User: Which surface of this DUF4422 domain-containing protein from Acetobacter is the nanobody meant to cover?

Target sequence: MSLKIYVAGHKKFSPPFDATYVPIIGGMSGYEEKGEVTDFIGDDTGDNISHLNNIFCELTVQYWIWKNDHTSDYVGLNHYRRFFQKKENGTNLFYKYIEGVKVVCEGNEIAAGDDFDFSNVDMIVPVKHHAEPVLQQYARFHVLEDMFLISEQIKKIQPDYVSACDFYFNHCNYFHHTNMIVAKKELFDEYSSWLFSLLMPLAEDKFFVNYDKLQMRVMGFLSERLLSVWILKNRKNLAIEERSYVQIKEL

Starting nanobody: QVQLQESGGGLVQAGGSLRLSCATSTHLSSNYSVAWFRQAPGKEREFVAVLYLQVDITDYANSVKNRFTISRDNAKNTVYLQMNSLKPEDTAVYYCAAVSIRKRATDVESYDNWGQGTQVTVSS

Structure prediction before any mutation:
């Protein structure tokens, strides 16, 4: 069965030597001269939101996959420096922090295409990143109102998720970092449809117009918490695997 | 912008305690955060503690964690900063301020108006 893992970047990089990994430039429509971003495909074709990359970040690639990949049985979204690890026996891997990112031991391999076995798995997501309670952690690094805005969107547009959202906000101390996912195409599309049903109307509200450059990435920050909400609601009906990932040094 | 009045500063020996008060003339809605900042002579104003009124959550600068506690008394429209185990490096003018939850409460740039503050001096 066909699997494509799109590797979202914003500049030239060296993707893994495995045909499963497809490099793609997020925000390609904002480039006046494409020579800086090489021969990689962009998220600026077909039905796309490439022009919103400054607030959606890698989610513009997620949108592109949802709307434009009609041939893959399985799809994934990775960051150009973060890749799921080859699955090994058990959970006895050691972790290091590099530049504030939790990274598995030196020497562990990036998963090859055939290391993704979906015979008993519907979706692969990163292991939980444990931190402070959800609202406290968000408020420490971002603008707390963002979380109340998305909670109101869930009440209006996705009311079946209100209980999961309330539980997550009040009782959890983790999130699924990095917006990485590998899944059956149909499930990737269901999740993406759900996610963008919440985020697209919120983006049109323009509540972020006075945010600084970092906080303008608000849709990416919210997506990392919304994935956790979605998993909480759906995991009884789905086989969801949490997998370790590695960060590649950029040299 | 909501006006806040700081009080409770003074001179205290190292290892001592003080409680600062931050009073409003009107009830603050839950859409505000209340934060304490401090400024030592010749230094930039820095974040100390925050209370997020809507969710009753607190957070602190690393330099004051486990020594300072922010709290509120809704009946008196007052937010407090309890400062324990004080050190000479805590000597500063302390400011309280409120800002909409639409802004990041821990950033000094989120605040347009500052009061006169209250002086805390910690002697060895």
């Amino acid at each position: 069965m066909s699997l494509k893992i799109y590797v979202a970047g914003h500049k030239k990089f060296s993707p893994p030597f495995d045909a499963t990994y497809v490099p793609i430039i997020g925000g390609m429509s904002g480039y006046e001269e494409k020579g800086e971003v090489t021969d990689f495909i962009g998220d600026d074709t077909g039905d796309n939101i490439s022009h919103l990359n400054n607030i959606f970040c890698e989610l513009t690639v997620q949108y592109w996959i949802w709307k434009n990949d009609h041939t893959s049985d399985y799809v994934g979204l990775n960051h150009y420096r973060r890749f799921f690890q080859k699955k090994e026996n058990g959970t006895n891997l050691f972790y290091k922090y590099i530049e504030g990112v939790k990274v598995v031991c030196e020497g562990n391999e990036i998963a090859a295409g055939d290391d993704f076995d979906f015979s008993n798995v519907d979706m692969i997501v990163p292991v939980k990143h444990h931190a402070e309670p959800v609202l406290q952690q968000y408020a420490r690094f971002h603008v707390l109102e963002d979380m109340f805005l998305i909670s109101e969107q869930i009440k209006k547009i996705q009311p079946d998720y209100v209980s999961a959202c309330d539980f997550y906000f009040n009782h959890c101390n983790y999130f699924h970092h990095t917006n990485m996912i590998v899944a059956k195409k149909e499930l990737f599309d269901e999740y993406s449809s759900w996610l963008f049903s919440l985020l697209m109307p919120l983006a049109e509200d323009k509540f972020f117009v006075n945010y600084d450059k970092l906080q303008m990435r608000v849709m990416g920050f919210l997506s990392e918490r919304l994935l956790s909400v979605w998993i909480l609601k759906n995991r009884k009906n789905l086989a969801i695997e949490e997998r370790s990932y590695v960060q590649i040094k950029e040299l | 912008q909501v006006q806040l009045q700081e009080s409770g500063g003074g001179l205290v020996q190292a290892g001592g305690s003080l409680r600062l008060s931050c009073a409003t003339s009107t009830h603050l809605s839950s859409n505000y955060s209340v934060a304490w900042f401090r400024q030592a002579p010749g230094k930039e104003r820095e974040f100390v503690a925050v209370l997020y009124l809507q969710v009753d959550i607190t957070d602190y600068a690393n330099s004051v964690k486990n020594r300072f506690t922010i709290s509120r008394d809704n009946a008196k429209n007052t937010v407090y900063l309890q400062m324990n185990s004080l050190k000479p490096e805590d000597t500063a003018v302390y400011y309280c301020a409120a800002v909409s939850i639409r802004k990041r409460a821990t950033d000094v740039e989120s605040y347009d108006n500052w009061g006169q503050g209250t002086q805390v001096t910690v002697s060895s």

Expert: A patch of helices and loops, running along the target from Leu135 to Phe148 and taking in Asn210 to Gln215. It mixes hydrophobic, polar and charged side chains. All structures and effects on binding here are computed predictions, not measurements. Numbering is sequential along each chain, with no antibody scheme. The starting nanobody, our first reference, has no reliable predicted position on the target.

User: What does Y52F+I57V do in the nanobody's CDR2?

Expert: It ranks worse. The changes remove a hydroxyl at 52 and a methyl group at 57, but neither design docks convincingly, so no contacts explain the drop. The start remains the reference.

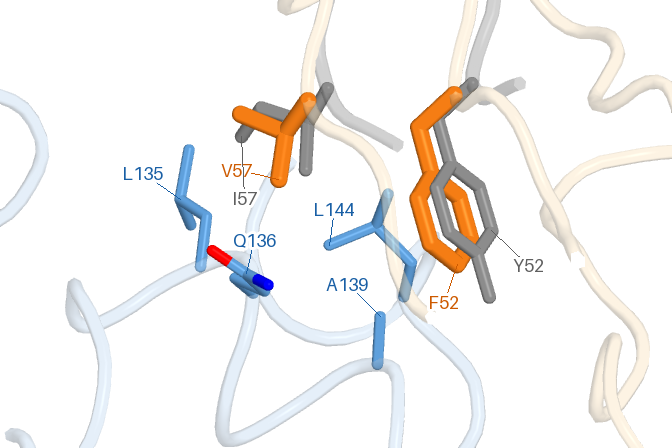
Y52F+I57V near Leu135, Gln136, Ala139 and Leu144, with old side chains gray, new ones orange and target residues blue. Throughout, dashed lines are the polar contacts of just the one model drawn; the discussion ignores those that don't recur across predictions.

User: And K103Q+T106R, in CDR3?

Expert: This ranks far better and becomes the reference. The nanobody now settles into a defined position, where Gln103 grazes the target's Val143 and Arg106 lies against its Arg140. Two positive charges side by side would normally repel, so these contacts don't readily explain the gain, and neither change can be credited alone.

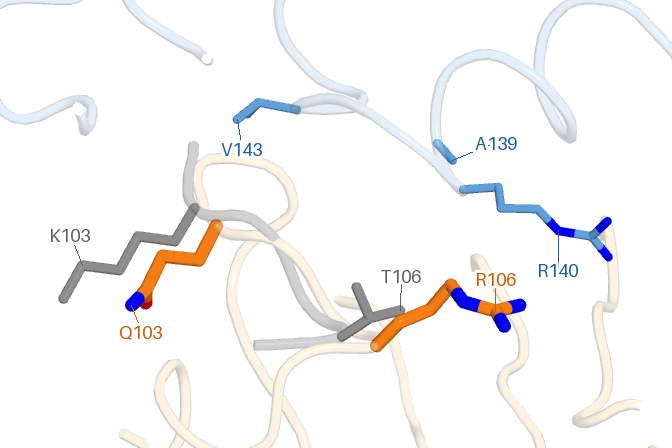
K103Q+T106R with target residues Ala139, Arg140 and Val143.

User: How does V55I+R104V compare with that?

Expert: It ranks far worse and is discarded. In CDR2, Val55 touches the target's Phe148, and the larger Ile55 also reaches Leu135 and Leu144. In CDR3, Arg104 hydrogen-bonds to the target backbone at Arg140, Phe141 and His142. Valine's short, nonpolar side chain cannot do this, and it keeps only the packing on His142 and Gln215. That loss is the likelier cause, though the changes come together.

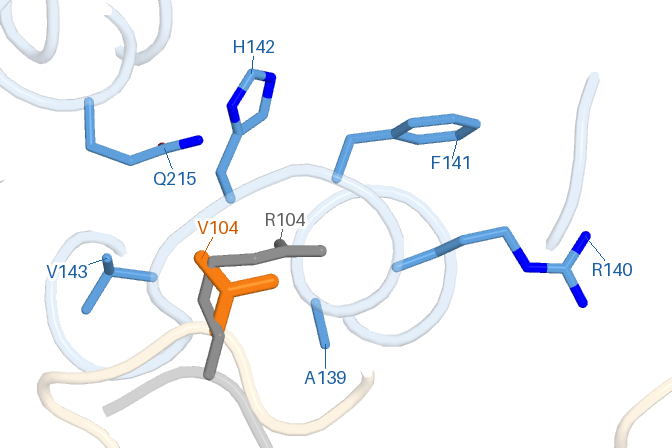
R104V beside the target's Arg140, Phe141, His142, Val143 and Gln215.

User: What about Y52H+R104Y+S110N?

Expert: The trio ranks better and is carried forward as the reference. His52 rests on the target's Ala139 and Leu144, as tyrosine does before the change. Tyr104 keeps a hydrogen bond to the Arg140 backbone and fits against Arg140, Phe141, His142 and Gln215. Position 110 makes no lasting contact either way.

Elsewhere, the nanobody's Asp59 gains contact with Arg140, while its Ile101 leaves Phe148. A ring with a polar tip plausibly suits position 104, but the gain belongs to the set.

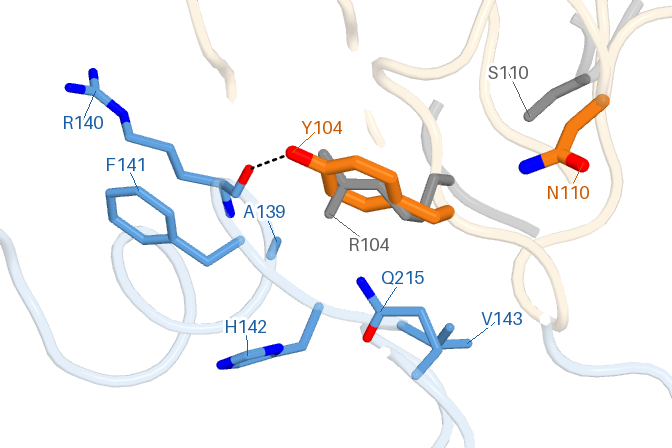
R104Y+S110N with the target's Ala139 to Val143 and Gln215.

User: The next round is V55G+D59E+R106D. How does it fare?

Expert: Far worse than the reference, which stays. The variant has no dependable placement. Glycine removes the side chain that meets the target's Phe148, and glutamate lengthens the acid that forms a salt bridge with Arg140. Asp106 looks like a natural charge partner for Arg140, but any benefit is invisible in this combination.

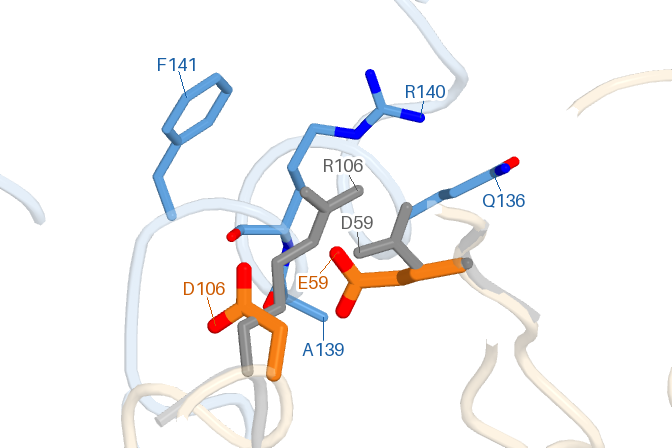
D59E+R106D overlaid on the reference pose, near target residues Gln136, Arg140 and Phe141.

User: What happens with R102S+Y104F?

Expert: The pair ranks far worse, and the docking becomes uncertain. In the reference, Arg102 of CDR3 forms a salt bridge with the target's Glu145, which short, neutral serine cannot reproduce. Phenylalanine removes the hydroxyl of Tyr104. Either loss could matter, and neither change is kept.

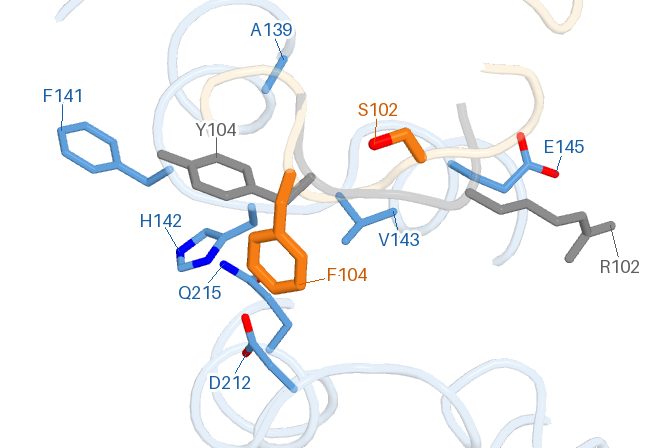
R102S+Y104F placed on the reference pose, with the target's Phe141, His142, Glu145 and Gln215.

User: And R102L+Y104N+R106W?

Expert: It also ranks far worse, with no trustworthy complex, and is set aside. Leucine offers the target's Glu145 no charge, asparagine lacks tyrosine's reach and ring, and tryptophan brings bulk where Arg106 meets Arg140. Their separate effects can't be untangled.

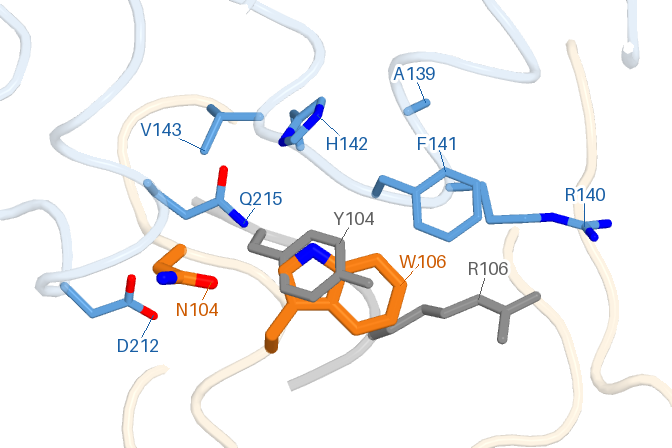
R102L+Y104N+R106W is shown at positions 104 and 106, overlaid on the reference pose near Arg140, His142 and Asp212 of the target.

User: What does H52K+Y104R give?

Expert: A design that ranks far worse and lacks a clear position, so the reference holds. Arginine at 104 is compatible with docking in the round 2 design, which casts suspicion on Lys52. It replaces a ring with a flexible, charged chain beside the target's nonpolar Ala139 and Leu144. That is an inference, since lysine isn't tested alone.

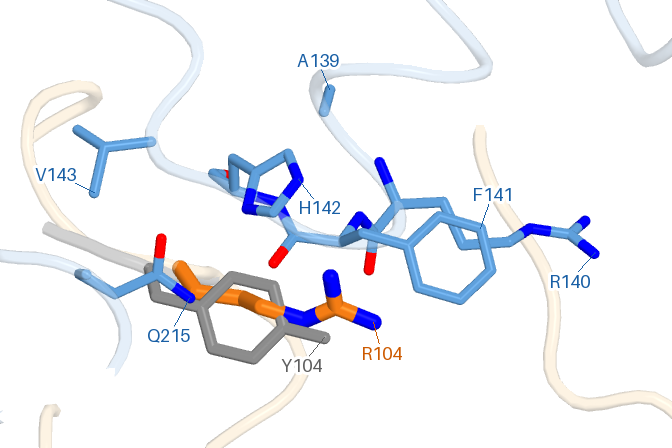
Y104R superposed on the reference pose, beside the target's Arg140, Phe141, His142 and Gln215.

User: What about Y104F by itself?

Expert: It ranks far worse and is rejected. Removing just the hydroxyl is enough to unsettle the predicted complex. That group probably supplies Tyr104's hydrogen bond to the target's Arg140 backbone, and a ring alone seems unable to compensate. This change could account for round 6 without any help from Ser102.

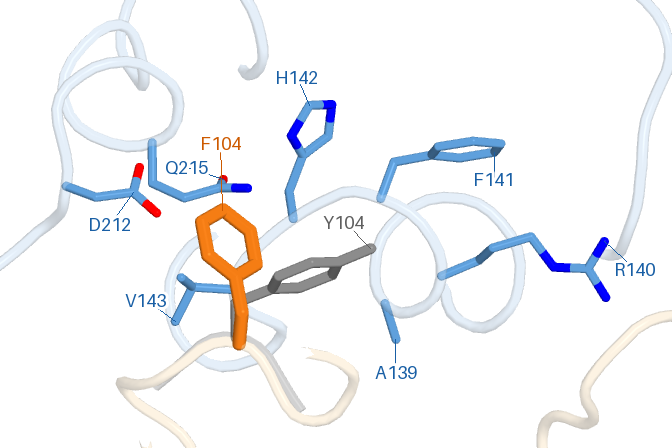
Y104F laid over the reference pose, with target residues Arg140, Phe141, His142 and Gln215.

User: How does I57L do?

Expert: It ranks about the same, so Ile57 stays. Both side chains sit against the target's Leu135 and Gln136, and leucine also reaches Leu144, to no evident advantage. This spot appears to accept either shape of similarly sized hydrophobic residue.

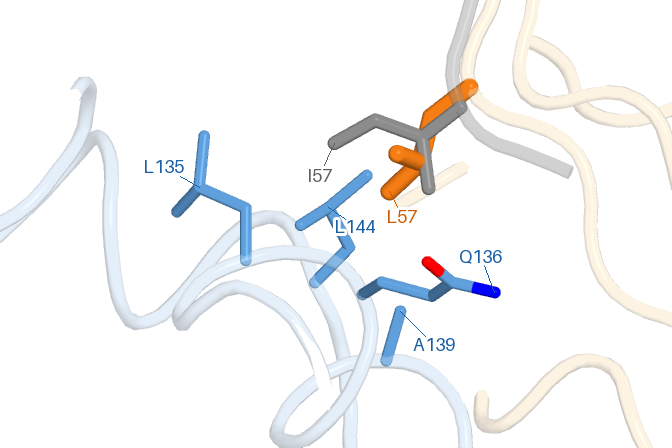
I57L next to the target's Leu135, Gln136, Ala139 and Leu144.

User: And R102N+Y104E?

Expert: That ranks far worse, leaving the reference in place. No convincing complex emerges. Asn102 gives up the charge pairing with the target's Glu145. Glu104 loses the ring and, as a carboxylate, cannot donate a hydrogen bond to a backbone carbonyl. The change at 104 may be sufficient, so this says little about 102.

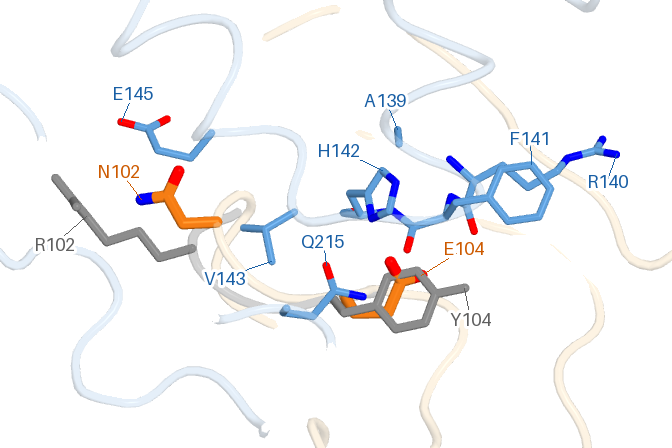
R102N+Y104E set onto the reference pose, near target residues Arg140, His142, Glu145 and Gln215.

User: What is the result of I57L+R102K?

Expert: It ranks worse and isn't adopted. Leu57 keeps the contacts with the target's Leu135 and Gln136. Lys102 still touches Glu145, but the salt bridge disappears. Since I57L alone is neutral, the lysine or the combination seems responsible.

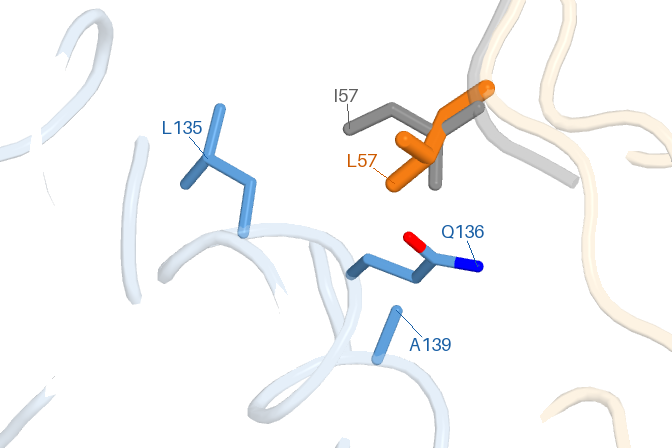
I57L with the target's Leu135, Gln136 and Ala139.

User: What does Q54R do in CDR2?

Expert: It ranks better and becomes the reference. Glutamine and arginine both lie against the target's Phe148, so no new partner explains the gain. Arginine's flat, positive end may suit the aromatic ring, or the nearby negative Glu145, although no salt bridge is predicted.

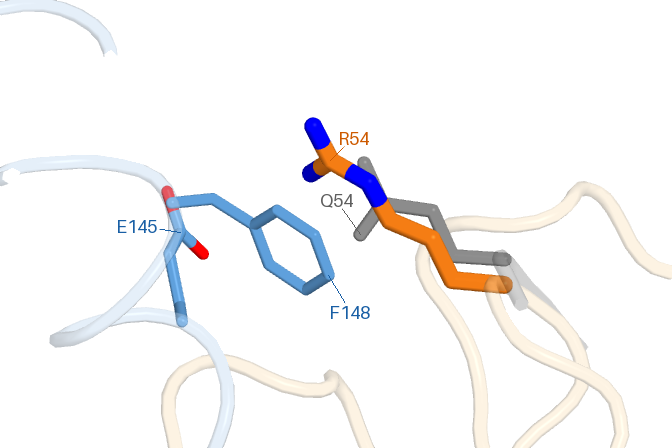
Q54R beside target residues Glu145 and Phe148.

User: And R102K on that background?

Expert: The ranking is essentially unchanged, and Arg102 is retained. Lysine again touches the target's Glu145 without forming the salt bridge. That bridge therefore looks dispensable, at least with Arg54 present, and round 12's drop can't simply be blamed on losing it.

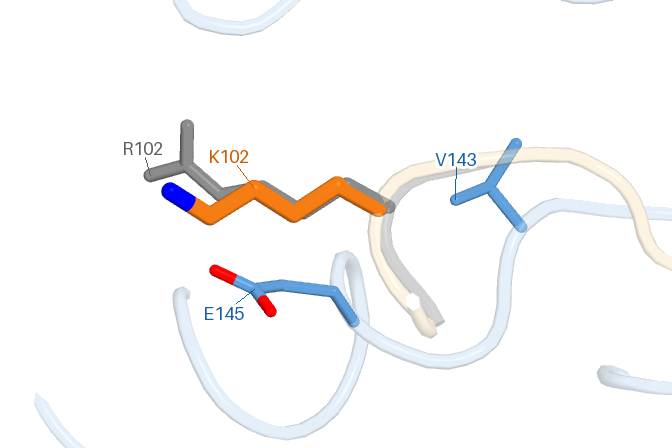
R102K near the target's Val143 and Glu145.

User: Which design comes out best overall, and what does this target want?

Expert: The round 13 design, carrying Y52H+Q54R+K103Q+R104Y+T106R+S110N. It ranks far better than the start and has a confidently predicted interface.

Final nanobody: QVQLQESGGGLVQAGGSLRLSCATSTHLSSNYSVAWFRQAPGKEREFVAVLHLRVDITDYANSVKNRFTISRDNAKNTVYLQMNSLKPEDTAVYYCAAVSIRQYARDVENYDNWGQGTQVTVSS

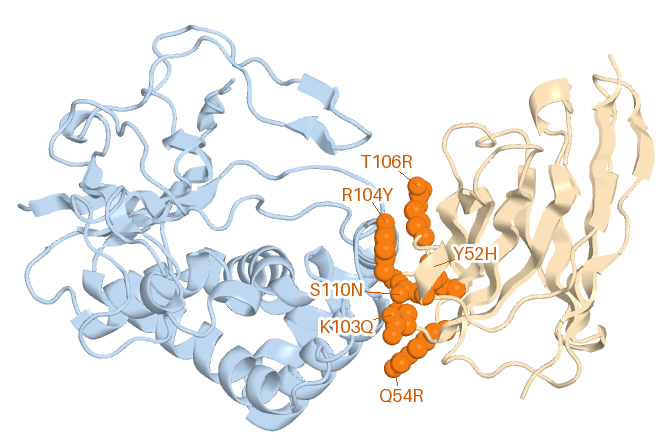
The whole final complex, with the target pale blue, the nanobody pale orange and side chains that differ from the start as orange spheres.

The predictions favor a side chain at nanobody position 104 that both fills the space by the target's Phe141, His142 and Gln215 and hydrogen-bonds to the Arg140 backbone. Tyrosine does this, as does arginine in an earlier design. Also in CDR3, arginine or, in the final background, lysine at 102 meets Glu145, while Ile101 makes a backbone hydrogen bond with that same residue. Gln103 and Arg106 are favored as a pair, even though Arg106 sits near a like charge.

In CDR2, the predictions favor arginine over glutamine at 54, against the target's Phe148, and isoleucine or leucine at 57, against Leu135 and Gln136. The best design also has His52 on Ala139 and Leu144, Val55 on Phe148, the Thr58 backbone bonded to Gln136, and Asp59 against Arg140, though none is tested alone.

The clearest thing to avoid is losing the hydrogen-bond donor at 104. Lysine at 52, glycine at 55 and uncharged residues at 102 are also suspect, but they appear only alongside other changes.